The target, the addiction module toxin RelE from Bacteroidota: MVIITKTTIEKYARRHTVAAEPLNTWYATAKAADWGHFPDVRNTFKSADYVGNNRIVFNIKGNDFRLIALVLFSTRTMFILWFGTHAEYDKINKLVGAKNIEYED

The starting design, a 64-residue minibinder: NEIDESLLTEEEKQAYKDVMDGKLSEGYEKVLHRLIVKMLESGSIKNGPKGVEFMKKLKELAAQ

Predicted complex (target, then binder):
Amino acid sequence: MVIITKTTIEKYARRHTVAAEPLNTWYATAKAADWGHFPDVRNTFKSADYVGNNRIVFNIKGNDFRLIALVLFSTRTMFILWFGTHAEYDKINKLVGAKNIEYED
Amino acid sequence: NEIDESLLTEEEKQAYKDVMDGKLSEGYEKVLHRLIVKMLESGSIKNGPKGVEFMKKLKELAAQ
């Protein structure tokens, strides 16, 4: 997949240093993948969850962190939108809904 | 279905031009995400010649 962007992953890794290696592993795996539809994503990441509106939620470092991406299967492109702890994800999901998440700085 | 330029902000128009010129400016991700969402809603990414070419160029830049 084409991932927009690695700089966003590096930013998240600096904010959460314990997640740095898992984030880099996730990035390398997703970059090498060729996902044509959501089942392909689940074949790569068993815990991946489609939450609607082109958004997929990934577990990073087991259940410790969540990463949200917008995935465009027709163009093999994905946008990294959001990253945080499981607790931060639960708050934003309750308040906004994971399907409504937009890019955060 | 091409996106109507009147629906884009000046920042989004500039982001479109920058990508077509082979450039990604610092901090572009937020503006680019908003532009992509608007292009998705219009059907431009699948069905608009300009949207298709934009995604091709964006993919080339992101792969560097």
């Amino acid at each position: 997949m084409v991932i927009i962007t690695k700089t966003t992953i590096e930013k998240y890794a600096r904010r959460h240093t314990v997640a740095a290696e898992p984030l880099n592993t996730w990035y390398a795996t997703a970059k090498a993948a060729d996902w044509g539809h959501f089942p392909d994503v689940r074949n790569t990441f068993k815990s991946a969850d489609y939450v609607g509106n082109n958004r997929i939620v990934f577990n990073i470092k087991g259940n410790d962190f969540r990463l949200i991406a917008l995935v465009l299967f027709s163009t093999r492109t994905m946008f990294i939108l959001w990253f945080g702890t499981h607790a931060e994800y639960d708050k934003i999901n309750k308040l906004v809904g994971a399907k409504n998440i937009e890019y955060e700085d | 279905n091409e996106i109507d330029e009147s629906l884009l902000t000046e920042e989004e128009k500039q982001a479109y031009k920058d990508v077509m010129d082979g450039k990604l400016s610092e901090g572009y991700e937020k503006v680019l995400h908003r532009l992509i969402v608007k292009m998705l809603e219009s059907g431009s990414i699948k069905n608009g010649p300009k949207g298709v070419e934009f995604m091709k160029k964006l993919k080339e830049l992101a792969a560097q």

The site centred on target strands carrying the hydrophobic Val2, Ile4, Leu70, Leu72, Phe79 and Leu81. Around them lay several threonines, Tyr103 and the charged Lys11, Lys31 and Glu102. The binder faced this surface mainly with helices 2 and 3. All structures and binding effects described here were computed, and none were measured.

The first mutant changed Ile36 to Val in helix 2, where the isoleucine rested on the target's Phe79. The modelled complex seemed about as tightly bound as before. Valine, one carbon shorter, still reached Phe79, and the starting design remained the current lead.

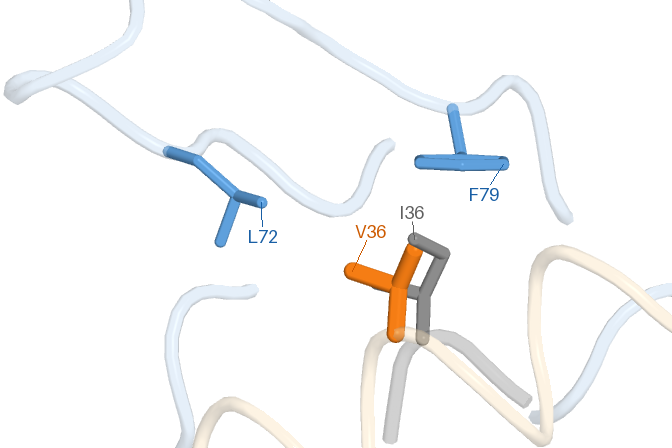
Ile36 to Val near the target's Leu72 and Phe79, with the old side chain gray, the new one orange and target residues blue. Here and below, any dashes link polar atoms that lie close in one sampled model; the text counts only contacts that most of the models share.

Next came Tyr28 to Glu, Glu29 to Leu, Lys30 to Met and His33 to Lys together. On the target, Tyr28 had touched Thr5, Glu29 had hydrogen-bonded to it, and His33 had met Leu81 and Glu102; binder positions 29, 30 and 33 all touched Tyr103. All told, predicted binding was little different. Glu28 lost contact and Leu29 gave up the hydrogen bond, while Lys33 paired with the target's Glu102 but sat near its positive Arg55. Gains and losses may have cancelled.

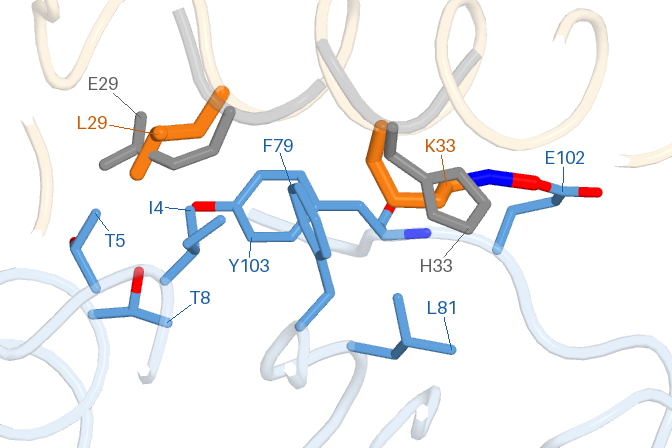
His33 to Lys and Glu29 to Leu, with target residues including Thr5, Glu102 and Tyr103.

Lys30 to Leu altered a helix 2 residue lying against the target's Tyr103. Predicted affinity stayed about level with the current lead. The binder shifted, putting Leu30 against the target's Glu102 and apparently trading one set of contacts for a comparable one.

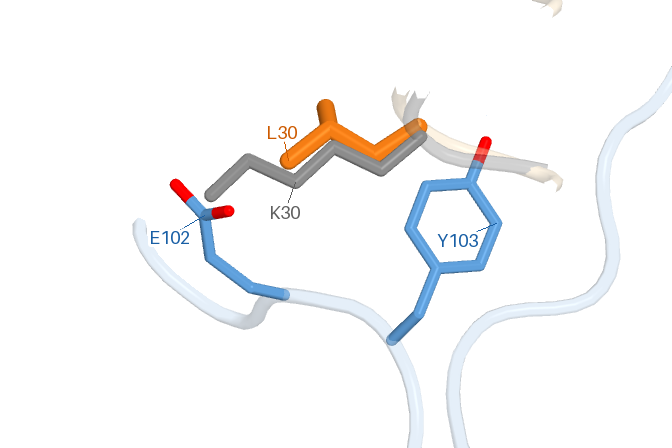
Lys30 to Leu near the target's Glu102 and Tyr103, with the old binder overlaid on the new pose.

In helix 3, Leu58 to Tyr replaced a side chain touching the target's Ile4. This mutant was predicted to bind more loosely. It could not be placed reliably on the target, so crowding by the larger ring is only a guess.

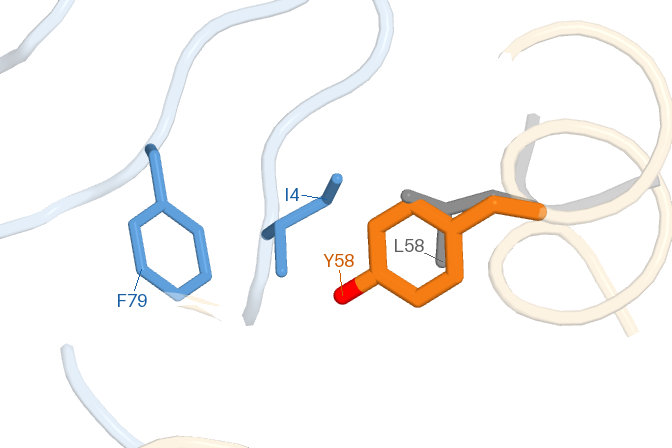
Leu58 to Tyr with the target's Ile4 and Phe79.

Next door, Lys59 to Arg changed a residue that touched the target's Val2 and Thr75 and hydrogen-bonded to the Thr75 backbone. With arginine, the modelled complex seemed more tightly bound, making this the current lead. Arg59 kept those contacts and added packing and a hydrogen bond with the target's Thr77, probably because its broad guanidinium group can serve several acceptors at once.

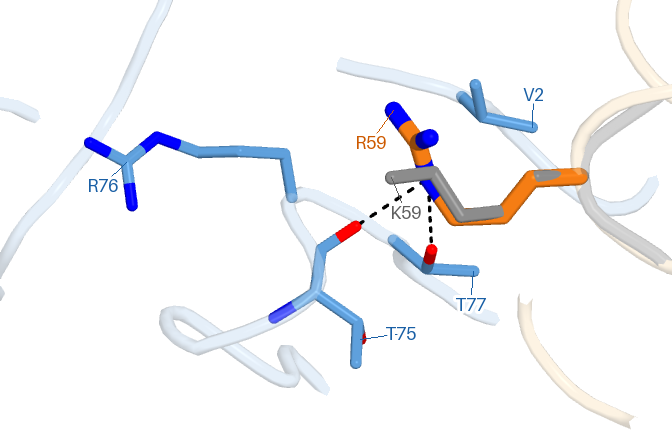
Lys59 to Arg beside the target's Val2, Thr75, Arg76 and Thr77.

On that background, His33 to Phe swapped the helix 2 ring lying against the target's Leu81, Glu102 and Tyr103. The mutant was predicted to bind more strongly and was kept. Phe33 had the same partners, suggesting that a nonpolar ring better suited this largely hydrophobic patch.

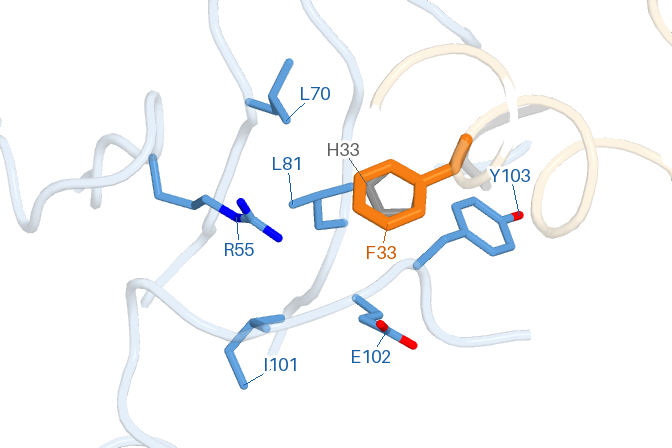
His33 to Phe among target residues including Leu81, Glu102 and Tyr103.

One turn earlier came Glu29 to Phe; in the current lead, the glutamate touched only the target's Tyr103. Predicted affinity rose far above that lead, and Phe29 was carried forward. The ring reached the target's Ile4, Thr5 and Phe79 as well, likely burying more hydrophobic surface. The binder's loop residue Glu26 also gained hydrogen bonds to the target's Thr8 and Tyr103 and a salt bridge to Lys11.

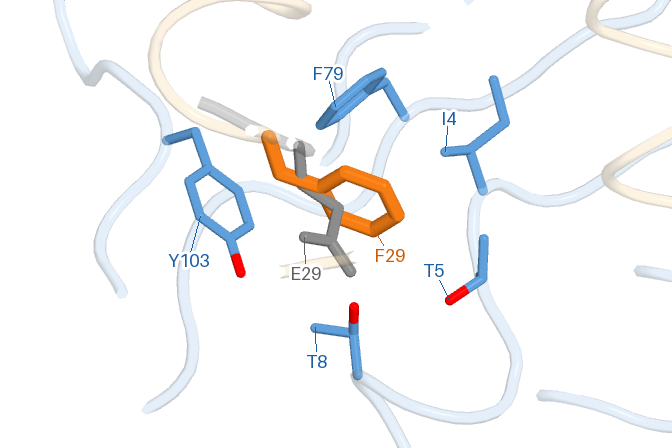
Glu29 to Phe with the target's Ile4, Thr5, Thr8, Phe79 and Tyr103.

Ala63 to Glu lengthened a helix 3 residue that only grazed the target's Val2. Computed binding was roughly on par with the current lead, so alanine stayed. Glu63 leaned on Val2 and formed a salt bridge with the target's Lys31, which here may only have repaid the cost of desolvating the charges.

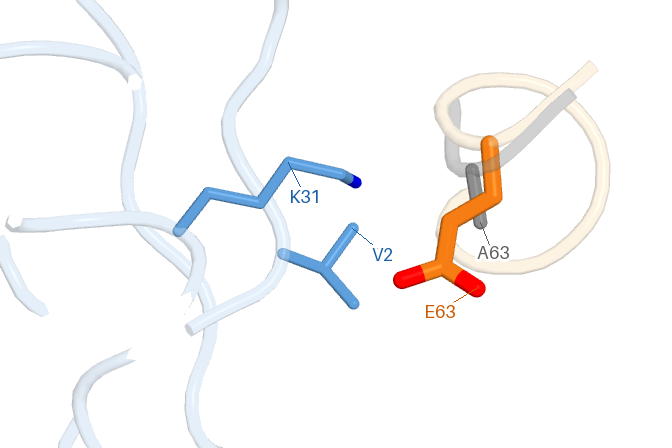
Ala63 to Glu near the target's Val2 and Lys31.

Ile36 to Val was then tried on the current lead, where isoleucine still touched the target's Phe79. This time the modelled complex seemed far more loosely bound. Val36 kept that contact, but Phe29 lost the target's Ile4 and Glu26 lost its hydrogen bonds. The shorter side chain may have changed how helix 2 settled.

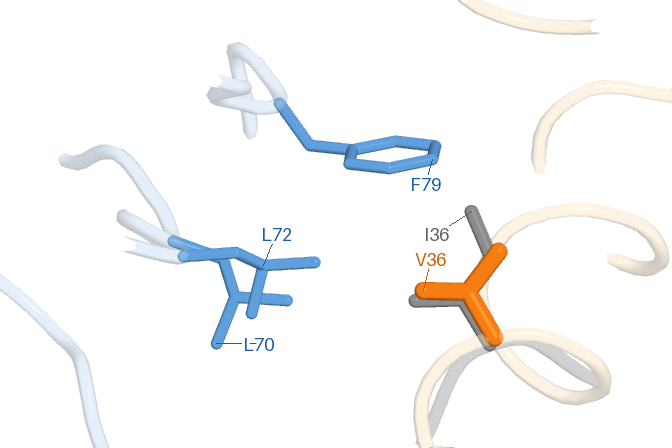
Ile36 to Val with the target's Leu70, Leu72 and Phe79.

Another mutant combined Ser25 to Glu, Gly27 to Ser, Phe29 to Gln and Leu40 to Glu. The two loop residues had no lasting target contact, Phe29 covered the patch around the target's Ile4 and Phe79, and Leu40 touched its Leu72. All told, predicted binding was much weaker. Gln29 hydrogen-bonded to the target's Thr5 and Thr8 but left Ile4 and Phe79, Glu40 scarcely reached Leu72, and positions 25 and 27 stayed unengaged. Lost hydrophobic packing is a plausible cause, though no single substitution can be blamed.

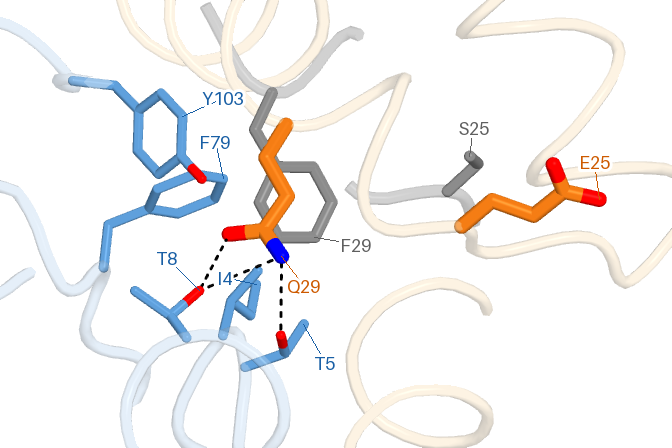
Phe29 to Gln and Ser25 to Glu, with target residues including Ile4, Thr5, Thr8 and Phe79.

Leu40 to Phe enlarged the helix 2 contact with the target's Leu72. Expected affinity stayed about level, and leucine was retained. The ring also reached the target's Asn54, but the binder's Met55 lost the target's Thr75, perhaps an even exchange.

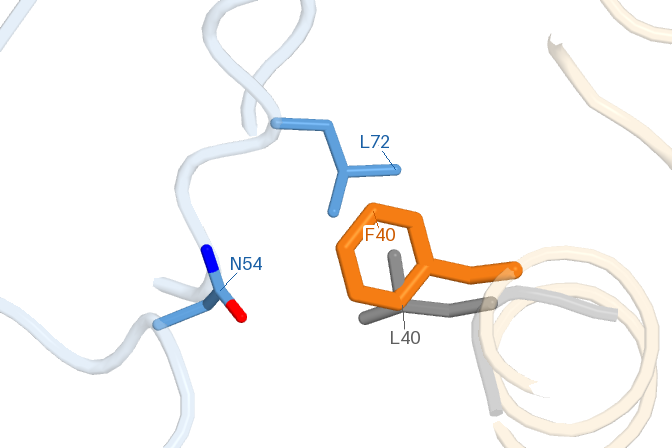
Leu40 to Phe beside the target's Asn54 and Leu72.

Glu10 to Asp, Val31 to Pro, Ile36 to Val and Ala63 to Glu then came together. Glu10 in helix 1 and Val31 in helix 2 had no regular target partner, while Ile36 touched the target's Phe79 and Ala63 brushed its Val2. The combination was predicted to bind more tightly and became the current lead. Asp10 and Pro31 stayed off the target, Val36 kept Phe79, and Glu63 bridged to the target's Lys31. The binder's Leu24 now met the target's Thr5 and Glu26 settled against Thr7 and Thr8, although Phe29 lost Phe79. Proline near the start of helix 2 might have repositioned the adjoining loop, but it was never tested alone.

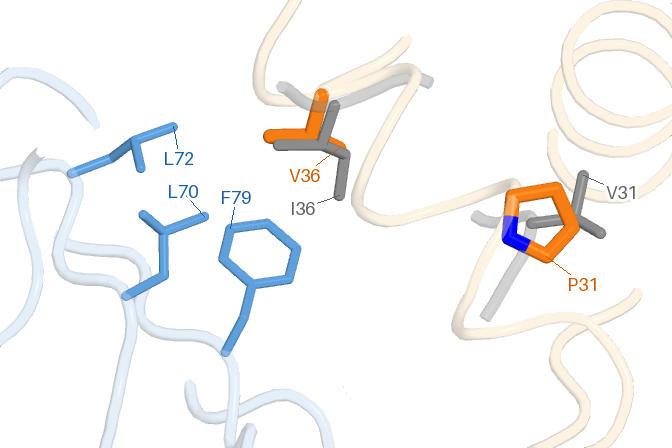
Ile36 to Val and Val31 to Pro, with the target's Leu70, Leu72 and Phe79.

The next mutant carried Glu26 to Lys, Phe33 to Leu, Leu58 to Gln and Glu63 to Gln. The glutamates had paired with the target's Lys11 and Lys31, respectively. Phe33 and Leu58 had shared its Ile4 and Phe79, with Phe33 also touching Leu81 and Tyr103. The modelled complex seemed far looser. Both salt bridges and the Glu26 hydrogen bonds vanished, Leu33 missed Ile4 and Leu81, and Gln58 put a polar amide against hydrophobic partners. Any of these could have contributed.

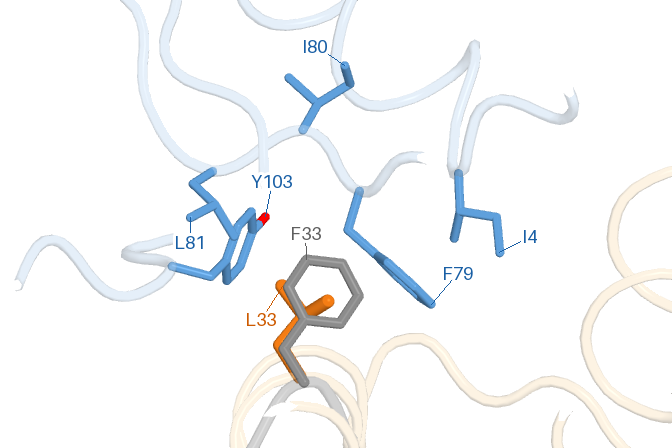
Phe33 to Leu with target residues including Ile4, Phe79, Leu81 and Tyr103.

Glu63 to Ala reverted just the residue that touched the target's Val2 and paired with Lys31. This mutant was predicted to bind much more weakly. The salt bridge disappeared and Val2 was hardly contacted; farther off, Glu26 lost its hydrogen bond to the target's Tyr103 and Phe29 lost Ile4. Given its earlier neutral result, Glu63 seemed to matter in this particular background, perhaps by steadying the whole pose.

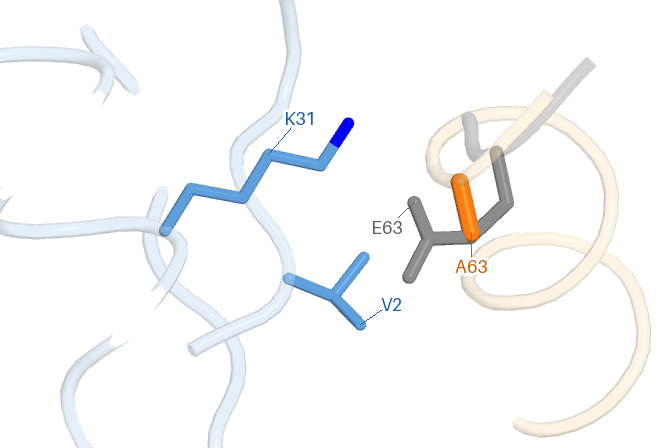
Glu63 to Ala near the target's Val2 and Lys31.

Ser25 to Phe changed a loop residue with no persistent target contact. Predicted affinity sank below the current lead. The ring found no target partner either, and neighbouring Glu26 slipped off the target's Thr7, suggesting a disturbed loop.

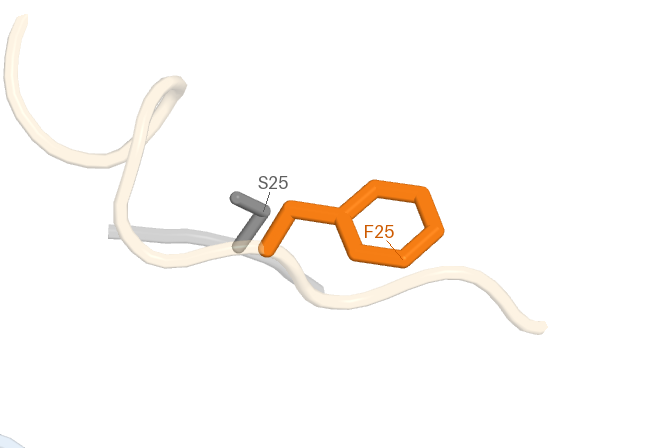
Ser25 to Phe, with no target residue near enough to show.

Gly27 to Ser altered another loop position that sat clear of the target. Computed binding was looser than in the current lead. Ser27 also stayed clear, while Leu24 lost the target's Thr5 and Glu26 lost its Thr8 packing and Tyr103 hydrogen bond. Glycine may have allowed a backbone shape less comfortable for serine.

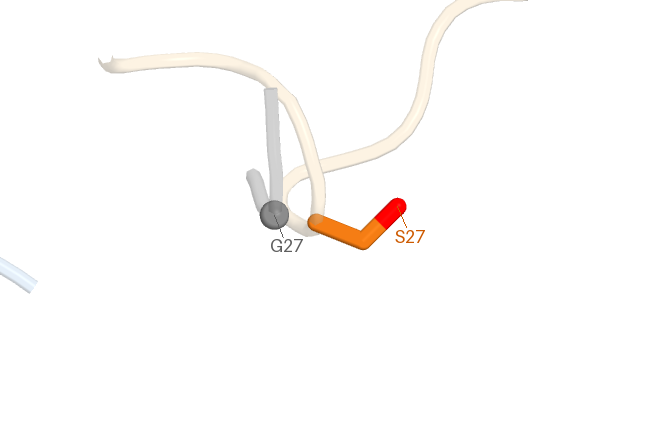
Gray glycine and orange serine in Gly27 to Ser, with no target residue within drawing range.

The best design overall carried Glu10 to Asp, Glu29 to Phe, Val31 to Pro, His33 to Phe, Ile36 to Val, Lys59 to Arg and Ala63 to Glu. It had a confidently modelled interface and was predicted to bind far better than the start.

Its sequence: NEIDESLLTDEEKQAYKDVMDGKLSEGYFKPLFRLVVKMLESGSIKNGPKGVEFMKKLRELAEQ

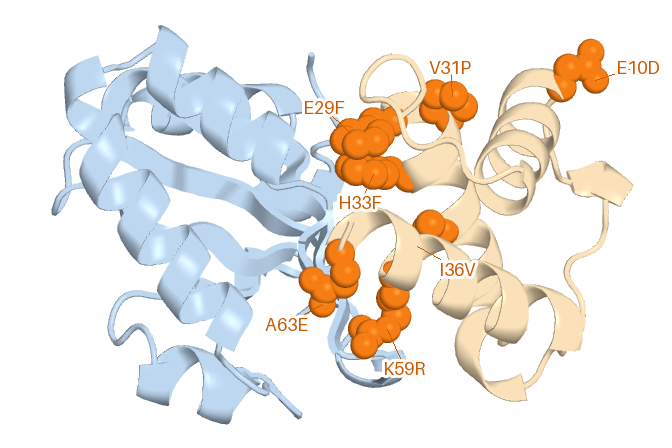
The final complex, with the target pale blue, the binder pale orange and side chains that differ from the start as orange spheres.

For this target, the predictions favored phenylalanines at binder positions 29 and 33 over the hydrophobic strands and Tyr103, supported by Leu58 and by leucine or phenylalanine at 40. At the edges they favored matched polar groups: Arg59 for the target's Thr75 to Thr77, Glu26 for its Thr8, Lys11 and Tyr103, and, in the final background, Glu63 for its Lys31. They argued against tyrosine at 58, phenylalanine at 25, serine at 27, and combinations that made the hydrophobic contacts polar or removed the acidic partners. Positions 36 and 63 depended on context: valine at 36 was neutral, very costly or part of an improvement in different backgrounds, so such substitutions are worth rechecking whenever the lead changes.